Biochemist: The target is an XRE family transcriptional regulator from Actinomycetes: MPTRLPADDPDRAQQWQRRRALVGSRIRALRLERGLSQESLALESGVARNQLIQMEHGRRGVLIERVYDIAEALGVSVNEIVVDDPAATAQR

The starting nanobody, numbered sequentially along its chain, is: QVQLQESGGGLVQAGGSLRLSCTTSGFTPNRRPSSWFRQAPGEEREFVGEISWRGAWTRYADSVKGRFTISRDNAKNTFYLQMNSLKTEDTAVYYCARRSEPTRSTSEEAYSPWGQGTQVTVSS

Computed backbone of the complex, before any changes:
């Protein structure tokens, strides 16, 4: 079997889902801190509203550049969205 | 290259209002917040507030919340600081700046370029 079996590996697939869920929840939390609706953040970032909804729900198929666009619109480092250690991203 | 120019400073009585403008010129694809700082004599520059690129959110220093409002008019490449209920401690040179990186930091290093500043003097 090829080494790309992560999609067919239940443990890896669950790890990926947990990471997507974490990223989505951080985007949502940052958006709510700023009092933004999903529509307002979509307009601010240029990311389609449906795609933002999918990102917040941890759905597959989100492009990495959309995460950068969201971070820029929120006025934060992308690290606050993607890294596992919040202390490393909270230096302000 | 991007240039920023403040205008609208002057002398105002305590309790009064004043509106500052910052006009942006130069070509850049710019999705960064636009910010106001101030500096009283003998002190470091202090963050006042900022507005996101399309204006979806603003944030303010605690010392000015409820009294100052930032807005923008992207058709004019201009953003504004409306200052109400002015106090003598609001006397300072006011600077506009753009955030140079997408972070939360309000230190001076997170901002470039800067305007030249406009004096606001609040008399009792």
């Amino acid at each position: 079997m090829p080494t790309r079996l992560p999609a067919d590996d239940p443990d890896r697939a669950q790890q990926w889902q947990r990471r997507r869920a974490l990223v989505g929840s951080r985007i949502r939390a940052l958006r709510l801190e700023r009092g933004l609706s999903q529509e307002s953040l979509a307009l601010e970032s240029g990311v389609a509203r449906n795609q933002l909804i999918q990102m917040e729900h941890g759905r597959r198929g989100v492009l990495i550049e959309r995460v950068y666009d969201i971070a820029e619109a929120l006025g934060v480092s992308v690290n606050e969205i993607v890294v596992d250690d919040p202390a490393a991203t909270a230096q302000r | 290259q991007v240039q920023l120019q403040e205008s609208g400073g002057g002398l105002v009585q305590a309790g009064g209002s004043l509106r500052l403008s910052c006009t942006t010129s130069g070509f850049t694809p710019n999705r960064r917040p636009s910010s106001w700082f101030r500096q009283a004599p003998g002190e470091e520059r202090e963050f006042v507030g900022e507005i996101s690129w399309r204006g979806a959110w603003t944030r303010y220093a605690d010392s000015v919340k409820g009294r100052f409002t930032i807005s923008r008019d992207n058709a004019k490449n201009t953003f504004y600081l409306q200052m109400n209920s002015l106090k003598t401690e609001d006397t300072a040179v006011y600077y506009c700046a753009r955030r140079s990186e997408p972070t939360r930091s309000t230190s001076e290093e997170a901002y470039s370029p800067w305007g030249q500043g406009t004096q606001v003097t609040v008399s009792s």

Structural biologist: Every structure and outcome here is computed rather than measured, with binding judged by scoring the interface of each predicted complex.

Biochemist: What does the swap P102E in the nanobody's CDR3 do?

Structural biologist: Predicted binding is weaker than for the starting design, which stays our reference, the best so far. Glutamate keeps proline's backbone hydrogen bond to target S77, but binder R32 loses its salt bridge to target E72, and binder R104 comes off target V76. The cost may therefore be indirect.

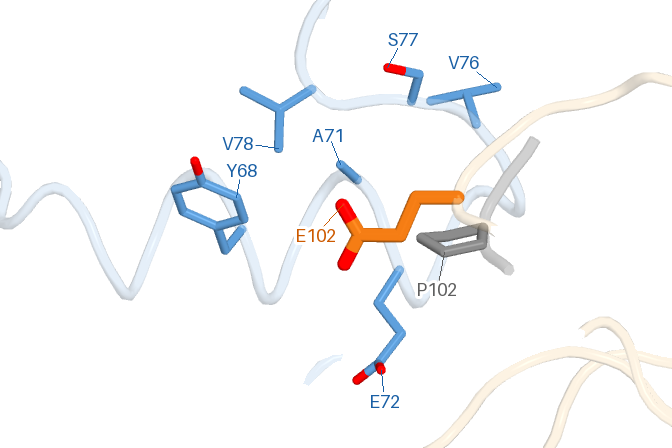
P102E near target E72, V76 and S77, with the old side chain gray, the new one orange and target residues blue. Throughout, dashed lines are the polar contacts of just the one model drawn; the text follows the consensus of the predictions, so the two can differ.

Biochemist: And T103F, next door?

Structural biologist: It scores far below the reference. Threonine only grazes target G75, V76, S77 and R92, and with phenylalanine no reliable complex emerges. The ring may be too bulky there.

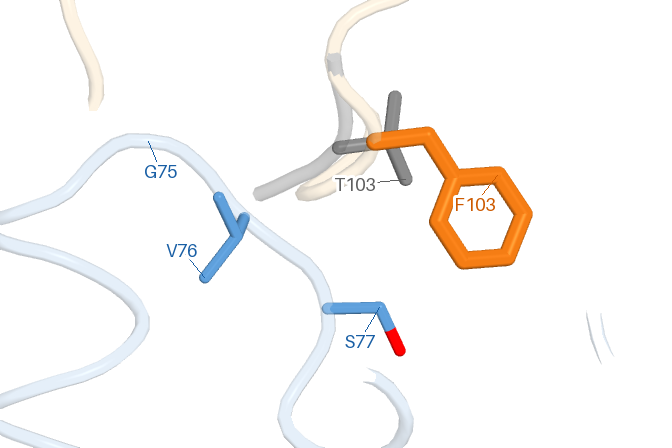
T103F beside target G75, V76 and S77.

Biochemist: What about A56K and W57Q in CDR2, together with R104E in CDR3?

Structural biologist: Predicted binding is much weaker, and the nanobody's placement is uncertain. In the reference, A56 lies against target E44, W57 rests on target R34, L36, L74 and G75, and R104 forms salt bridges with target E33 and E80. Removing the aromatic ring or facing acids with an acid could each hurt, but this step cannot separate the swaps.

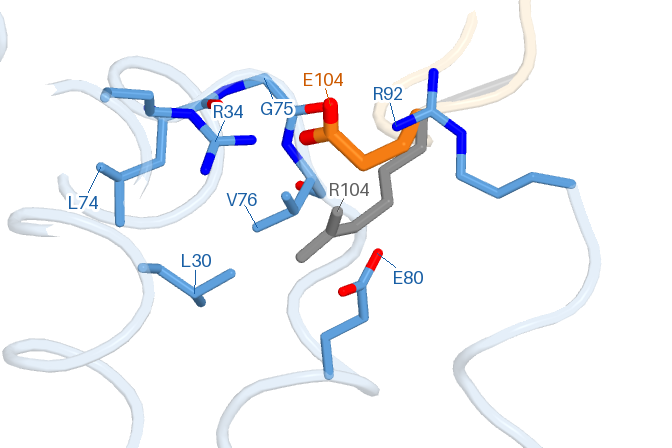
R104E laid onto the earlier design's pose, near target R34, V76 and E80.

Biochemist: How does R99K in CDR3 fare?

Structural biologist: It scores above the reference and replaces it. Neither side chain makes lasting contact with the target, but binder R104 gains a hydrogen bond to target G75, backbone to backbone. Perhaps lysine lets the loop settle differently.

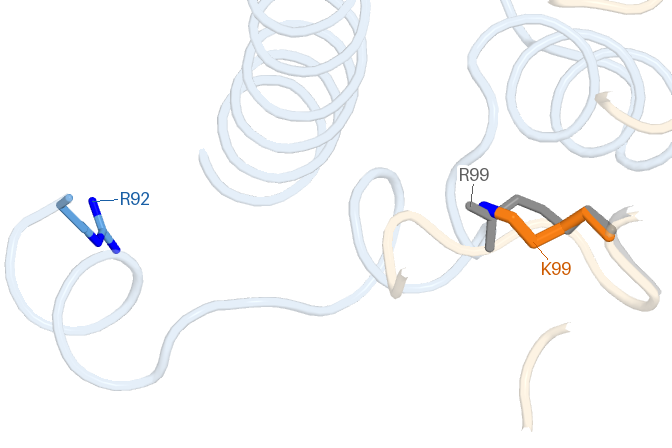
R99K with target R92.

Biochemist: And R32L in CDR1?

Structural biologist: This variant is predicted to bind more tightly and becomes the reference. Leucine still leans on target E72 but gives up the salt bridge, while binder R59 ends up near the similarly charged target R34. These contacts don't explain the gain.

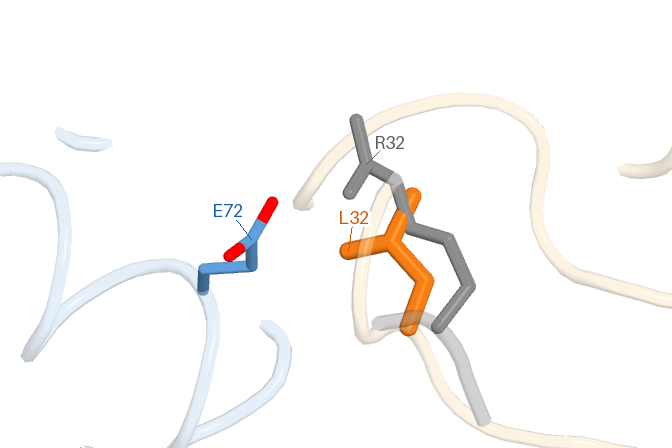
R32L beside target E72.

Biochemist: What happens with A110S in CDR3?

Structural biologist: Predicted binding is essentially unchanged, so alanine stays. Neither residue engages the target consistently, leaving the added hydroxyl no obvious partner there.

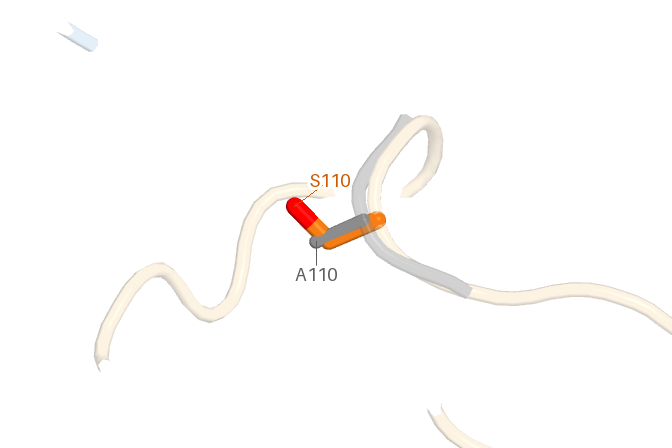
A110S, with no target residue close enough to draw.

Biochemist: Suppose CDR2 takes R54L, A56N and W57E together?

Structural biologist: That scores far below the reference, with no dependable binding arrangement. Leucine cannot reproduce R54's side-chain hydrogen bond to the backbone of target L43, asparagine alters the residue against target E44, and glutamate puts charge where W57 covers target L36 and L74. Any of these might contribute.

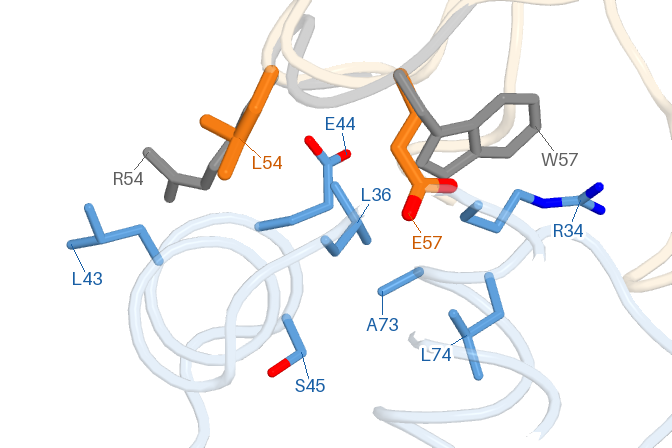
W57E and R54L laid onto the earlier design's pose, near target L36, L43, E44 and L74.

Biochemist: What about R54K and A56F in CDR2, with E108V in CDR3?

Structural biologist: Predicted binding is stronger, and all three enter the reference. Lysine preserves arginine's contacts with target L43 and E44. Phenylalanine keeps alanine's backbone hydrogen bond to target E44 and extends the packing to S40 and L43 on that helix. Position 108 has no persistent target contact either way. The ring's wider coverage is a plausible cause, though the step doesn't isolate it.

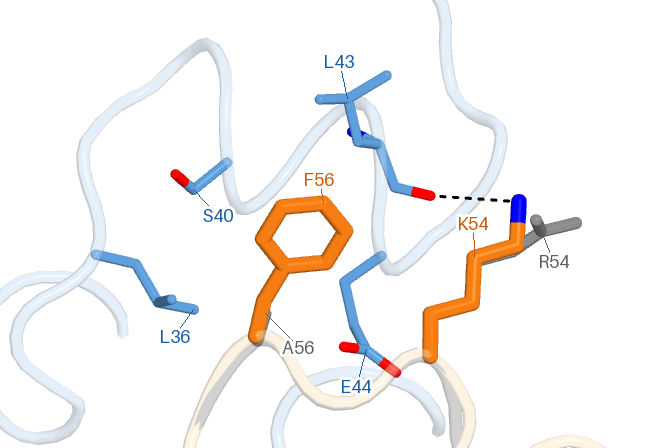
A56F and R54K beside target S40, L43 and E44.

Biochemist: What does R104Y do in CDR3?

Structural biologist: The nanobody is predicted to bind far more weakly. Tyrosine lies against target R34 and keeps the backbone bond to target G75, but the salt bridges to target E33 and E80 disappear. Losing them apparently outweighs removing a positive charge near target R34.

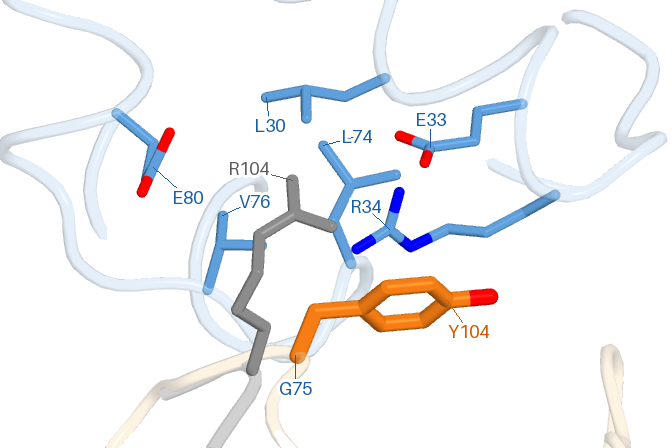
R104Y among target E33, R34, G75 and E80.

Biochemist: And R104Q?

Structural biologist: It also scores far below the reference. Glutamine still touches target V76 and hydrogen bonds to target E80, but loses both salt bridges and the backbone bond to target G75. A neutral donor seems a poor substitute for a cation between these acids.

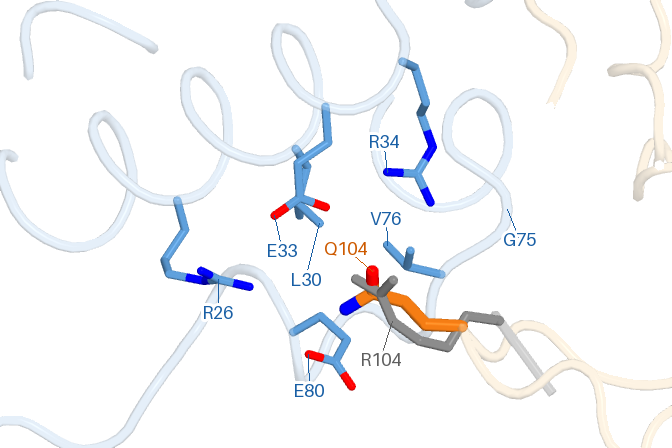
R104Q among target E33, V76 and E80.

Biochemist: How about K54H in CDR2, with P102Q and R104K in CDR3?

Structural biologist: Predicted binding is far weaker. Histidine loses the hydrogen bond to target L43, while glutamine adds contacts with target V76. Lysine at 104 keeps the salt bridge to target E33 but not E80, and sits near the positive target R26. The losses at 54 and 104 are both suspects.

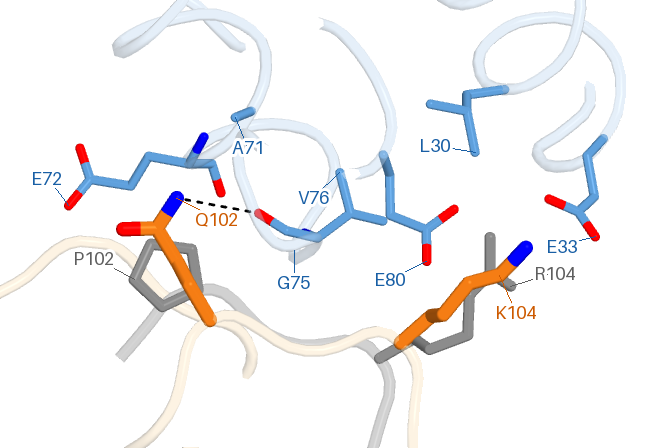
R104K and P102Q near target E33, E72, V76 and E80.

Biochemist: What comes of R31Y, W53N and P102F, one in each CDR?

Structural biologist: The combination scores far below the reference. Position 31 still only brushes target E72, and 53 keeps its backbone bond to target E44. Phenylalanine adds packing on target G75 and V76, yet binder L32 leaves target E72 and binder R104 loses its bond to target G75. The ring may displace its neighbours, but the other swaps could matter too.

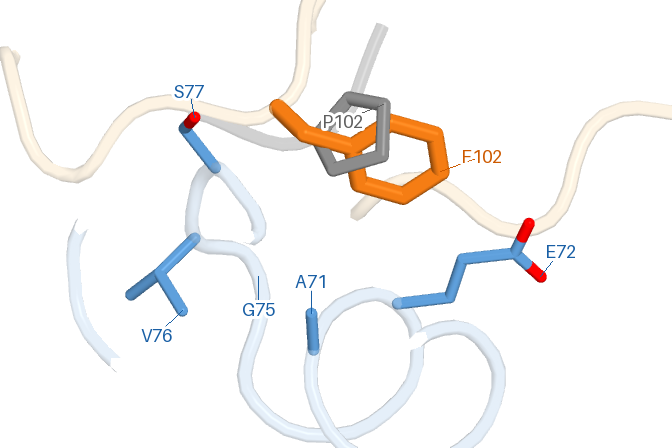
P102F near target E72, G75, V76 and S77.

Biochemist: And K54S alone, in CDR2?

Structural biologist: It is predicted to bind much more weakly. Serine keeps the contacts with target E44 but loses the hydrogen bond to the backbone of target L43, and new bonds from binder R31 to target E44 and E72 don't compensate. The reach and positive charge that lysine and arginine share probably matter here.

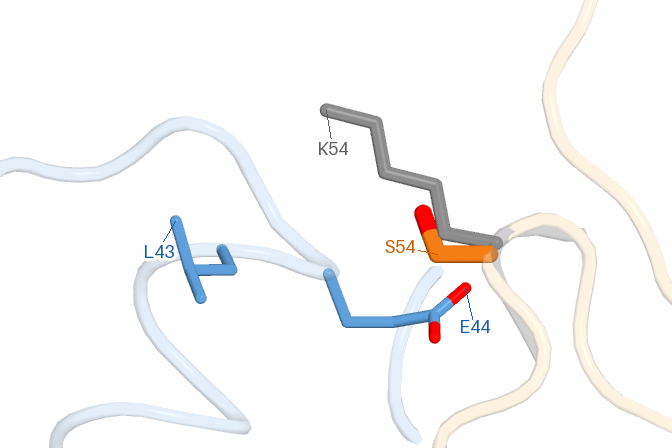
K54S beside target L43 and E44.

Biochemist: What does F56R do in the same loop?

Structural biologist: Predicted binding is weaker. Arginine retains the contacts with target L43 and E44 but no longer covers target S40, and it forms no salt bridge with the nearby glutamate. A flat ring seems to suit this helix surface better.

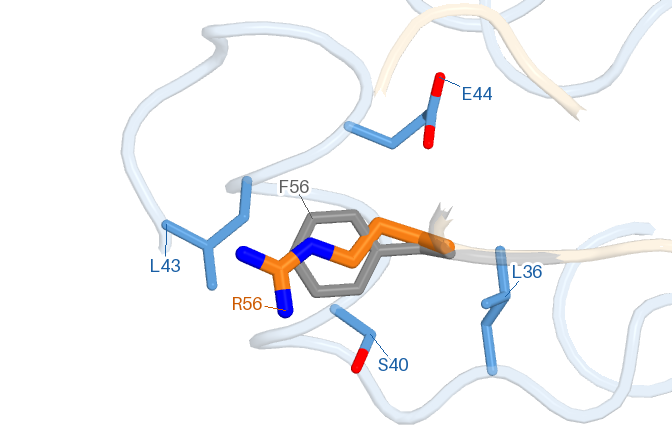
F56R beside target S40, L43 and E44.

Biochemist: How does T103I in CDR3 compare?

Structural biologist: It scores about level with the reference, so threonine stays. Both residues just skim target G75, V76 and S77. The hydroxyl appears dispensable, and a compact branched side chain seems to fit where phenylalanine may not.

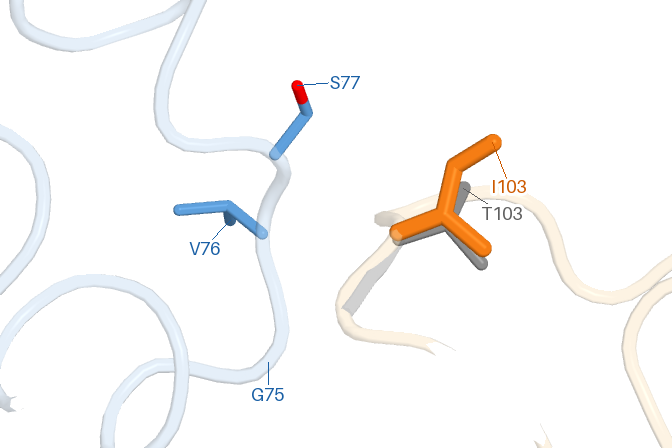
T103I beside target G75, V76 and S77.

Biochemist: And P102Y?

Structural biologist: Predicted binding is much weaker. Tyrosine keeps proline's contacts with target E72 and S77 and adds target V76. However, binder L32 loses target E72 and binder R104 loses its bond to target G75, as in the step containing P102F. This suggests that an aromatic ring here disturbs the surrounding interface.

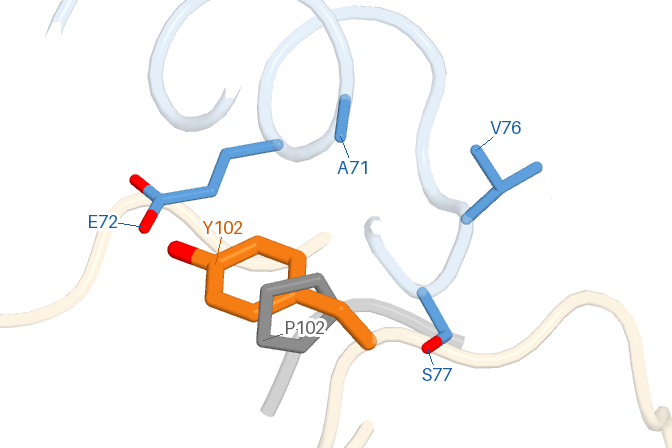
P102Y near target E72, V76 and S77.

Biochemist: Which design is best overall?

Structural biologist: The one carrying R32L, R54K, A56F, R99K and E108V. It scores far above the start, and its interface is predicted with confidence: QVQLQESGGGLVQAGGSLRLSCTTSGFTPNRLPSSWFRQAPGEEREFVGEISWKGFWTRYADSVKGRFTISRDNAKNTFYLQMNSLKTEDTAVYYCARKSEPTRSTSVEAYSPWGQGTQVTVSS

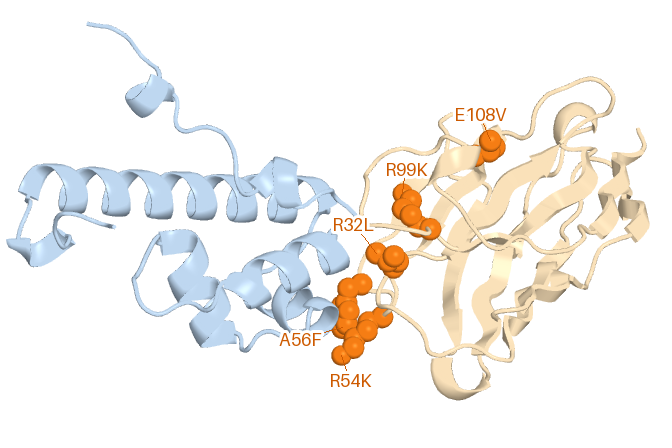
The whole final complex, with the target pale blue, the binder pale orange and side chains that differ from the start as orange spheres.

Biochemist: So what does this target want from a binder?

Structural biologist: The predictions favor a CDR2 that grips target E44 through the S52 side chain and the backbone at 53, 54 and 56. They prefer a long, positive residue at 54 reaching the backbone of target L43, and phenylalanine at 56 across target S40, L43 and E44. Binder W57 covers target R34, L36 and L74 and looks worth keeping, although it is never swapped alone.

In CDR3, they favor arginine at 104, bridging target E33 and E80, proline at 102 against target E72 and S77, and a compact residue at 103. In CDR1, leucine at 32 serves against target E72 without a salt bridge. They disfavor neutral replacements at 104, a short side chain at 54, glutamate at 102 and aromatic rings at 102 or 103. An added contact can be a poor trade when its neighbours lose theirs.